# Minibinder substitutions at the CheW interface

The target was the purine-binding chemotaxis protein CheW from a Gammaproteobacteria bacterium.

Target sequence: MSPLSTRDPLAILHDMERRSRAHAIGMPQREEVKVGWSGIAFRVGKENLLVHADEILEILTYPAITRVPGTQAWVKGVANVRGNLLPVMDLGGYLNGHRTPVNRTTRVLVSNQQGVFVGLVVDEVLGQRQFDEDERFTWDAANDDALDSTPYSAEGFRRDEETWRVFKLGQLTTQSRFMQVAV

Starting binder: MDEELYELIRKQIDKLEAKAETSPEREEILELVREYREALASDNGEEEIAEYFFKATYEINKESDRQ

Folding the sequences together gives this model.
Amino acid sequence: MSPLSTRDPLAILHDMERRSRAHAIGMPQREEVKVGWSGIAFRVGKENLLVHADEILEILTYPAITRVPGTQAWVKGVANVRGNLLPVMDLGGYLNGHRTPVNRTTRVLVSNQQGVFVGLVVDEVLGQRQFDEDERFTWDAANDDALDSTPYSAEGFRRDEETWRVFKLGQLTTQSRFMQVAV
Amino acid sequence: MDEELYELIRKQIDKLEAKAETSPEREEILELVREYREALASDNGEEEIAEYFFKATYEINKESDRQ
């Protein structure tokens, strides 16, 4: 008795699905109808967040920083990234006073939304994620008018006892507080 | 001021000035250049450096209207 071919009905179904796709070369795939959201997962403090990949130019390890005096605590300074001067901000520091530790998991999300070129320090980048439409979860506090000016979207997803909230970098860069870097 | 920061800002201002030459907002950008240089040279300018740094970064990196 073959362990793979007779033991697991799901393996049989997956093989049938694979053969069907190979046979139907040139037909549109129907898997995209199930996808409710796709992008990059990251963590700020204890918050599990999601961002559309098109809002991110690149993801860096923590660079060498030159401090700019007279700036808010959440302004880390500036980095020279391949000849470009990148302002680097502590996203957790900005959002909720969480001073992001710098360690092996620390990453910088580089964005240029509405012409605001910036690097955002986050605790960890967890990789690309896809969520199905039936995993959708709406944040109740996110339905008031404050959310139109906040980077926290009402859109979220739940999987395996974890909740994920969509975060909009384009909204972050429109906040006047984010632009007020001087103390 | 840290000498490393001073050199970074000086180069940023030069880049900002170069951007002005091809911008429909040339006069506004050159005014920013002048103010930023003045703050950089001033004993009391450090309070303003952060604001100018961010404004200059925005002007340098926004999509250009150049042909």

All structures and outcomes here were computed by a structure prediction model, and none was measured in a laboratory.

## The middle of helix 3

Trial 1 put asparagine in place of the binder's Phe53, which lay against the target's Val78, Leu85 and Pro87. Predicted affinity decreased sharply from that of the starting design, which remained the parent, the best design so far. The variant had no reliable placement on the target. A small polar amide was probably a poor cover for these nonpolar side chains.

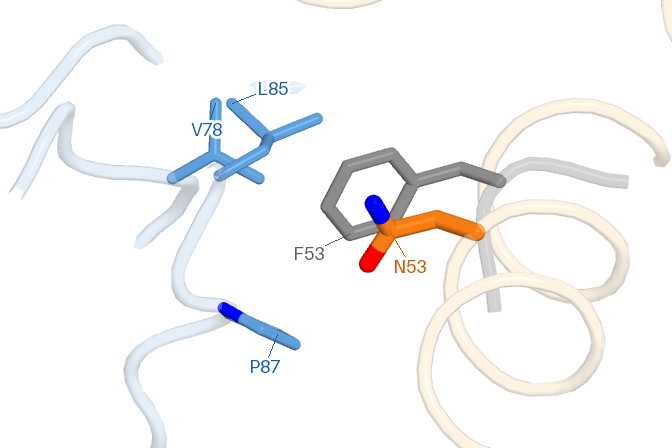
Asparagine in place of Phe53 by the target's Val78, Leu85 and Pro87, with the old side chain gray, the new one orange and target residues blue. In every panel, a dashed line is a polar contact in that particular model; some don't hold up in repeat predictions, and the text doesn't count them.

Trial 2 combined alanine in place of Glu4, proline in place of Leu8 and leucine in place of Phe53. In helix 1, Glu4 had hydrogen-bonded to the target's Thr66 and Leu8 had touched Thr66 and Leu85, while Phe53 had covered the patch just described. The predicted effect was strongly negative, and no dependable complex emerged. Proline could have disrupted the helix, alanine removed a hydrogen-bonding group and leucine offered less surface than a ring, but their shares could not be separated.

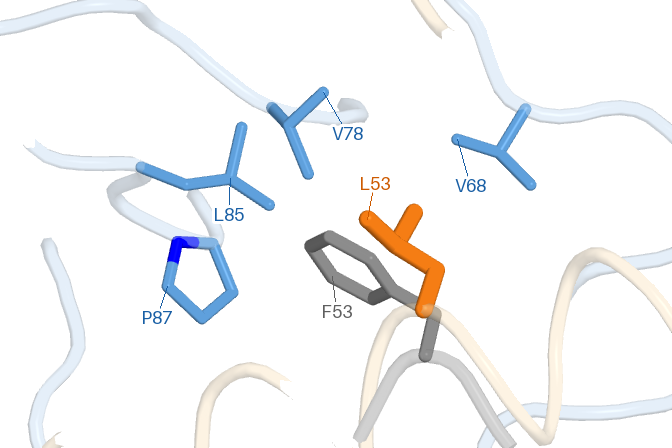
Leucine in place of Phe53, with the target's Val68, Val78, Leu85 and Pro87.

## The two ends of helix 3 and neighboring helix 1

Trial 3 introduced histidine in place of Asn61, late in helix 3, where the asparagine made a backbone hydrogen bond to the target's Asn112 and touched Phe117. Predicted affinity increased, and this variant became the parent. His61 kept both interactions and also reached the target's Asn84. Its flat, polar ring plausibly suited a site bordered by both an aromatic side chain and amides.

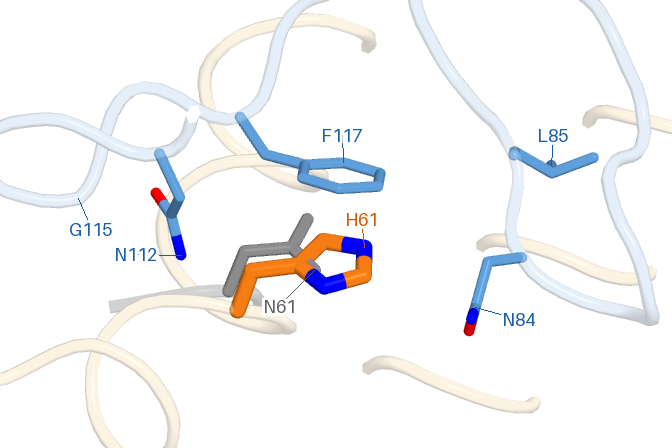
Histidine in place of Asn61, near the target's Asn84, Asn112 and Phe117.

Trial 4 used threonine in place of Glu4, aspartate in place of Glu46 and leucine in place of Phe54. Glu4 had touched and hydrogen-bonded to the target's Thr66, Glu46 at the start of helix 3 had rested on Pro69, and Phe54 had met Met89 and Val181. Together they caused a large decrease in predicted affinity and were dropped. The binder's position became uncertain, and this trial alone could not show which of the smaller side chains was responsible.

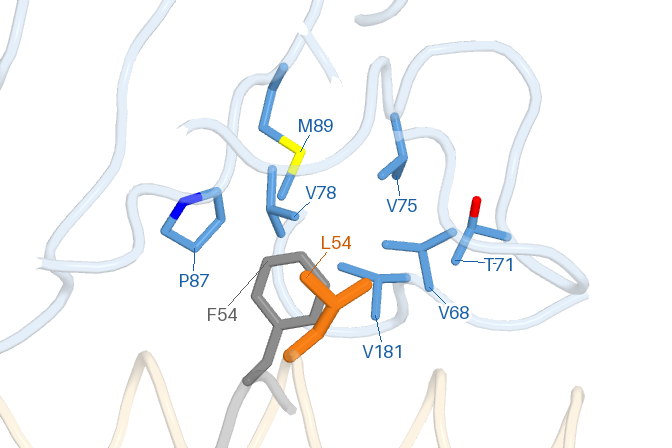
Leucine in place of Phe54, among target residues including Pro87, Met89 and Val181.

In trial 5, phenylalanine in place of Glu46 changed only the binder residue resting on the target's Pro69. The predicted effect was very negative, leaving the parent unchanged. No trustworthy binding arrangement was found. Although aromatic rings often stack well on proline, this one may have been too bulky, or an acidic group may have mattered at the start of the helix.

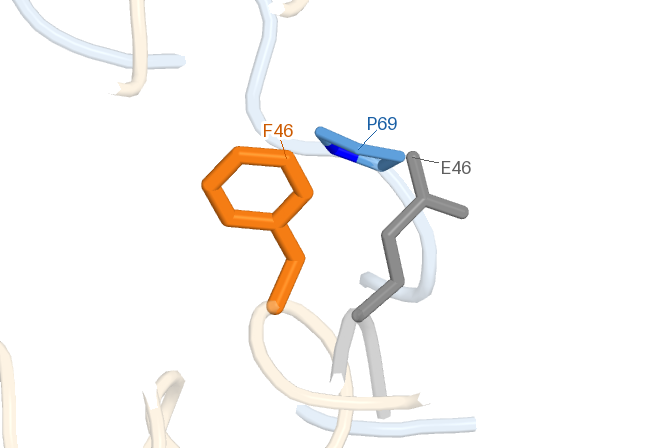
Phenylalanine in place of Glu46, beside the target's Pro69.

Trial 6 tested phenylalanine in place of Leu8, the helix 1 residue against the target's Thr66 and Leu85. Predicted affinity fell steeply, and the leucine stayed. The model could not settle the variant on the target. Since both residues are hydrophobic, shape was the likelier problem, with a rigid ring perhaps unable to fit where leucine had.

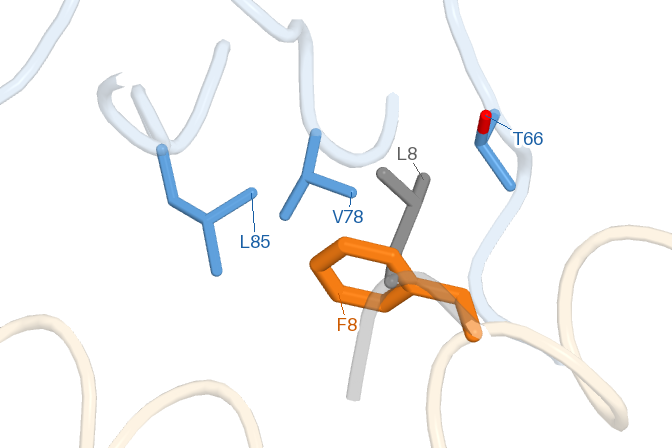
Phenylalanine in place of Leu8, with the target's Thr66, Val78 and Leu85.

Trial 7 made a single substitution, aspartate in place of Glu46, again at the contact with the target's Pro69. A large increase in predicted affinity made this the new parent. Asp46 still touched Pro69, while the binder's Glu47 gained the target's Val183, and Phe53 and Phe54 both gained Val68. In helix 1, Leu5 lost the target's Thr66 and Val68, and Gln12 lost Leu85. A shorter side chain with the same charge may have let helix 3 seat more closely, consistent with the result for phenylalanine. This also pointed to the substitutions at positions 4 and 54, singly or together, as the trouble in trial 4.

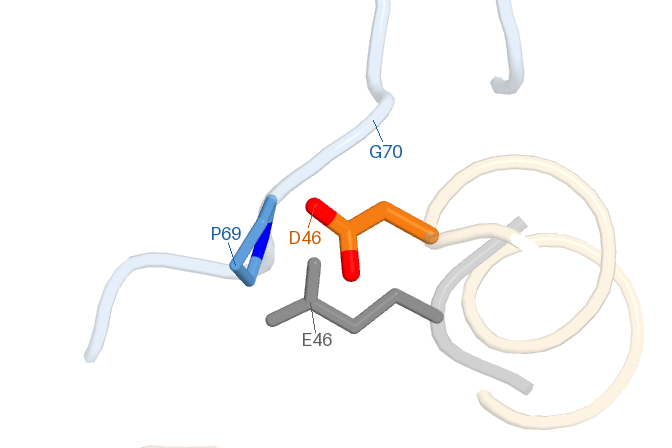
Aspartate in place of Glu46, beside the target's Pro69 and Gly70.

## The loops, helix 2 and the Leu85 patch

Trial 8 placed proline in place of Asp43, in the binder's loop before helix 3, which made no persistent contact with the target at this position. The predicted effect was heavily negative, so Asp43 was kept. Proline made no lasting contact either, but the binder's Asp46, Glu51 and Thr57 lost the target's Pro69, Ala182 and Leu85, respectively. Meanwhile Leu5 regained Val68 and Gln12 regained Leu85. Proline's constrained backbone may have reshaped the loop and shifted helix 3.

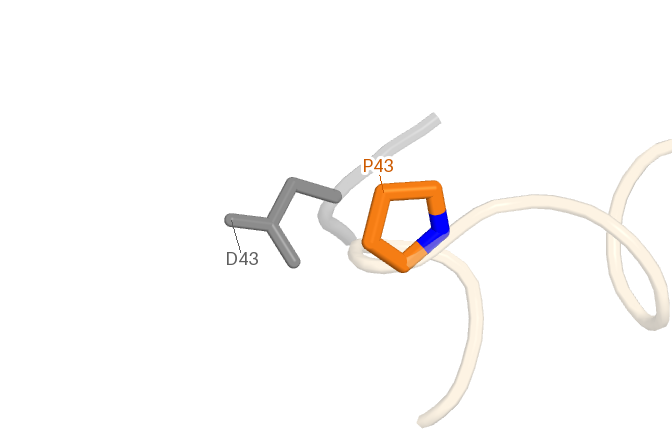
Proline in place of Asp43, with no target residue near enough to draw.

Trial 9 brought together leucine in place of Tyr36 in helix 2, isoleucine in place of Thr57 in helix 3 and glutamine in place of Arg66 in the binder's tail. Only Thr57 had consistently touched the target, at Leu85 and Pro87. The predicted effect was positive, and all three were carried forward. Ile57 kept the same partners, and the other two stayed clear of the target. The binder's Leu5 recovered the target's Thr66 and Val68, and Gln12 recovered Leu85, while Glu51 lost Ala182, Phe54 lost Val78 and Tyr58 lost Pro87. Isoleucine, branched like threonine but nonpolar, plausibly matched the patch better, although no trial isolated its contribution.

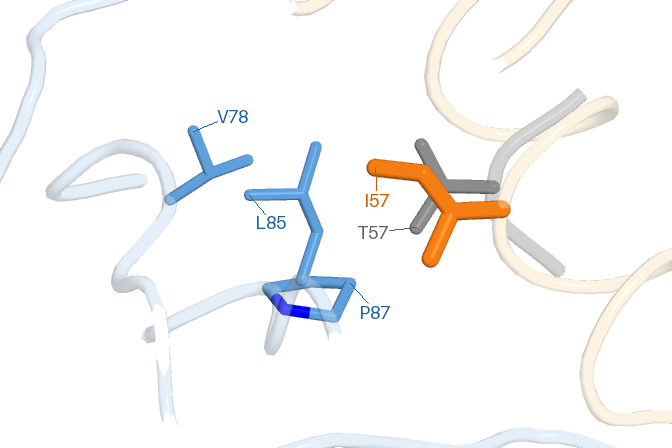
Isoleucine in place of Thr57, with the target's Val78, Leu85 and Pro87.

Trial 10 tried arginine in place of Lys15, a helix 1 residue hydrogen-bonded to the backbone of the target's Gly83. Predicted affinity was essentially unchanged, and the parent stood. Arg15 bonded to the target's Asn84 instead, apparently trading one polar contact for another of similar worth.

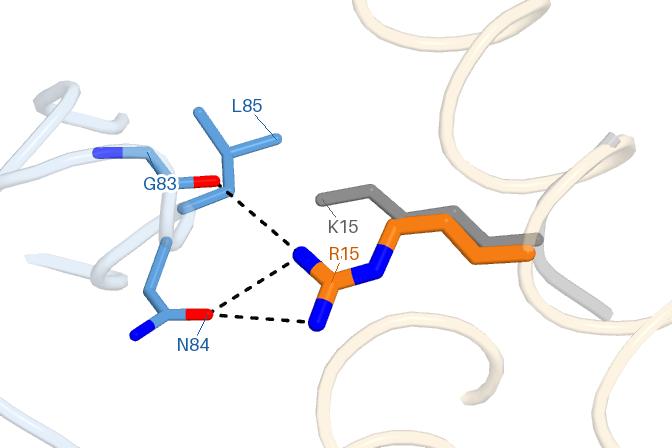
Arginine in place of Lys15, near the target's Gly83, Asn84 and Leu85.

## The target's Pro69 loop and C-terminal tail

In trial 11, leucine in place of Ala50 enlarged a helix 3 residue that only grazed the target's Val68 to Thr71, Val181 and Ala182. Predicted affinity decreased greatly, and the substitution was discarded. Leu50 pressed on the target's Gly70, and the binder's Glu47 and Glu51 picked up Ala182, the latter through a hydrogen bond to its backbone. However, Leu5 lost the target's Thr66 and Pro69, and Asp46 lost Pro69. Alanine's faint contacts probably reflected a tight space, in which leucine acted as a wedge.

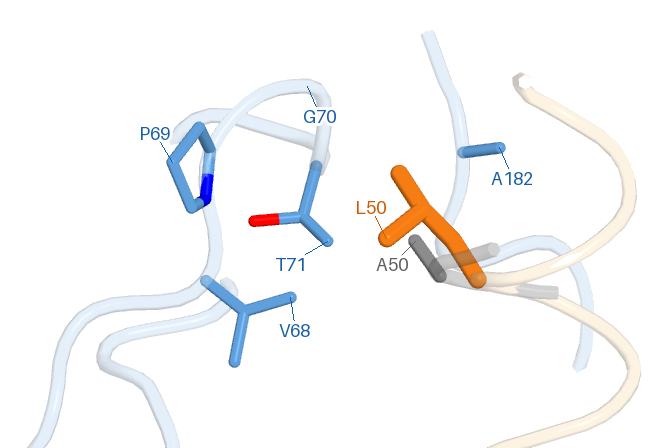
Leucine in place of Ala50, with the target's Val68 to Thr71 and Ala182.

Trial 12 combined arginine in place of Lys15, arginine in place of Glu47 and lysine in place of Glu51. Lys15 had bonded to the target's Gly83 backbone, Glu47 had touched Gly70 and Val183, and Glu51 had brushed Ala182. The predicted effect was neutral, so none was adopted. Arg15 again bonded to Asn84, Arg47 touched Val183 and hydrogen-bonded to its backbone, and Lys51 remained marginal. Tolerance of two charge reversals suggested that this edge depended little on charge.

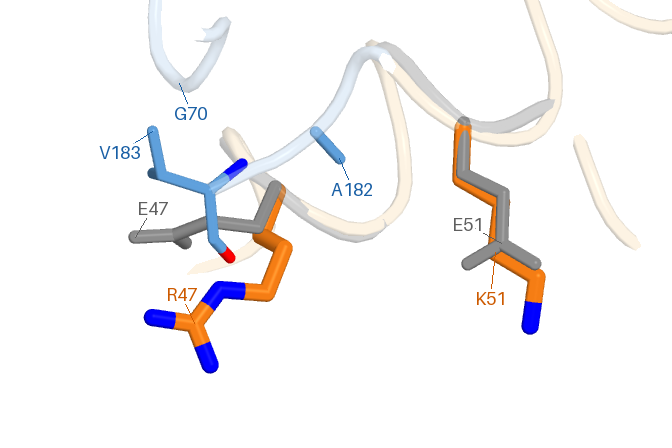
Arginine in place of Glu47 and lysine in place of Glu51, near the target's Gly70, Ala182 and Val183.

## The face of helix 3

Trial 13 put glutamate in place of Phe54, whose ring sat among the target's Val68, Val75, Pro87, Met89 and Val181. The predicted effect was severely negative, and Phe54 stayed. The variant could not be placed with confidence. Glutamate would have removed the ring's broad packing surface and put a charge in a hydrophobic pocket, both likely costly.

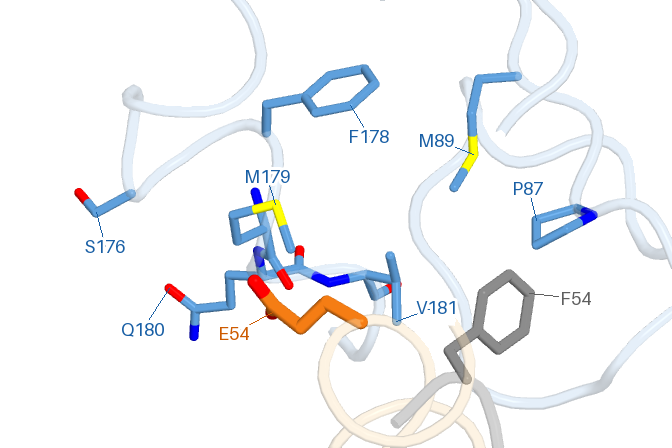
Glutamate in place of Phe54, overlaid on the parent's pose near the target's Pro87, Met89, Met179 and Val181.

Trial 14 examined serine in place of His61, which touched the target's Asn84 and Phe117 and made the backbone hydrogen bond to Asn112. Predicted affinity dropped a long way, so histidine was retained. Ser61 kept only Phe117, and farther off the binder's Glu47 lost the target's Val183. Serine was probably too short to span a site that histidine had filled better than asparagine.

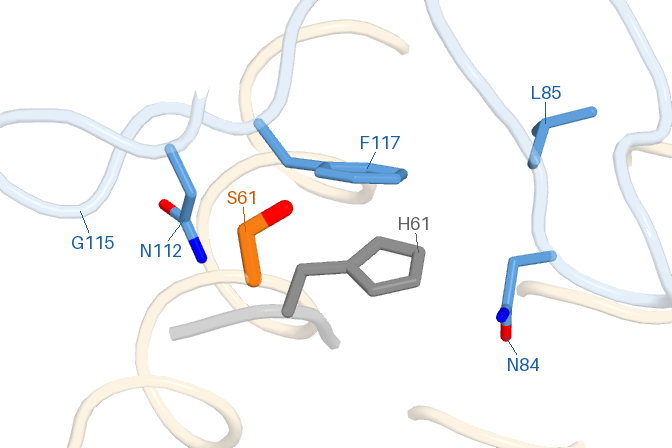
Serine in place of His61, near the target's Asn84, Asn112 and Phe117.

Trial 15 introduced histidine in place of Tyr58, which lay on the target's Val116 and Met179. Predicted affinity held about level, and the parent was kept. His58 retained only Met179, the binder's Phe54 gained the target's Val78, and His61 exchanged its bond to Asn112 for one to the Leu85 backbone. These adjustments may have offset the smaller ring, and they suggested that the Asn112 bond was replaceable.

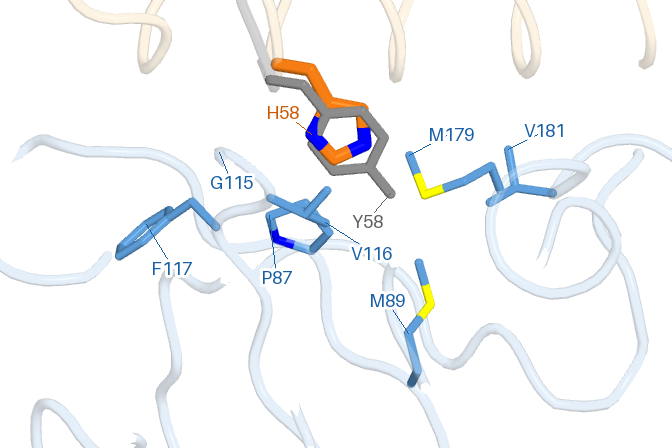
Histidine in place of Tyr58, with target residues including Val116, Phe117 and Met179.

## The space between the target's Gly70 and Val183

Trial 16 tested glutamine in place of Ala50, the binder residue lightly touching the target's Val68 to Thr71, Val181 and Ala182. A large decrease in predicted affinity kept alanine in the parent. No reliable complex was modelled. With both polar glutamine and nonpolar leucine disfavored, size was the likely common cause.

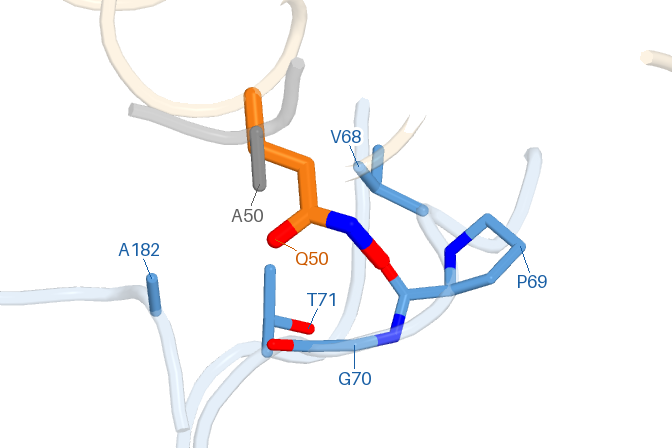
Glutamine in place of Ala50, with the target's Val68 to Thr71 and Ala182.

Trial 17 isolated arginine in place of Glu47, the binder residue against the target's Gly70 and Val183. The predicted effect was negligible, and the parent remained. As in trial 12, Arg47 touched Val183 and bonded to its backbone but gave up Gly70, seemingly an even exchange.

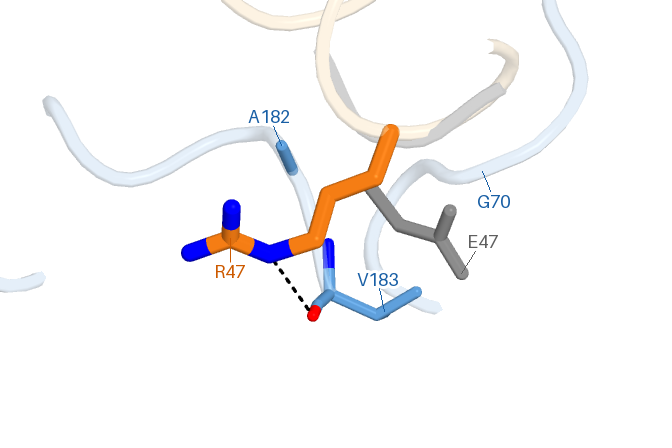
Arginine in place of Glu47, near the target's Gly70, Ala182 and Val183.

## The whole interface

The best design came from trial 9 and differed from the start by Leu36, Asp46, Ile57, His61 and Gln66. Its predicted affinity was far higher than the starting design's, and its interface was modelled with confidence.

Final binder: MDEELYELIRKQIDKLEAKAETSPEREEILELVRELREALASDNGDEEIAEYFFKAIYEIHKESDQQ

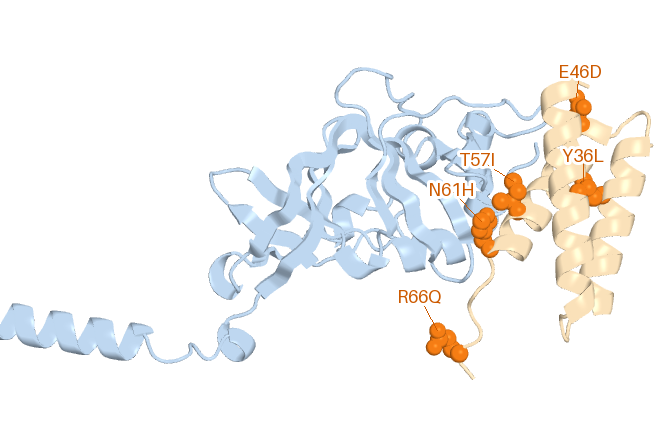
The final complex, with the target pale blue, the binder pale orange and side chains that differ from the start as orange spheres.

The predictions favored a hydrophobic face on helix 3, with Phe53 over the target's Val68, Val78 and Leu85, and Phe54 reaching Val75, Pro87, Met89 and Val181. Ile57 fitted beside them, though its support came only from a combined trial. Around this core, they favored a short acidic residue at binder position 46, alanine at 50 and histidine at 61. Helix 1 added Glu4, Leu5 and Leu8 around the target's Thr66, with leucine preferred to phenylalanine at position 8.

Binder positions 15, 47 and 51 tolerated the basic residues tried, and 58 tolerated histidine, all without predicted gain. The predictions argued against asparagine at 53, glutamate at 54, added bulk at 8, 46 or 50, a small residue at 61, and proline at 43, even though that loop position did not touch the target.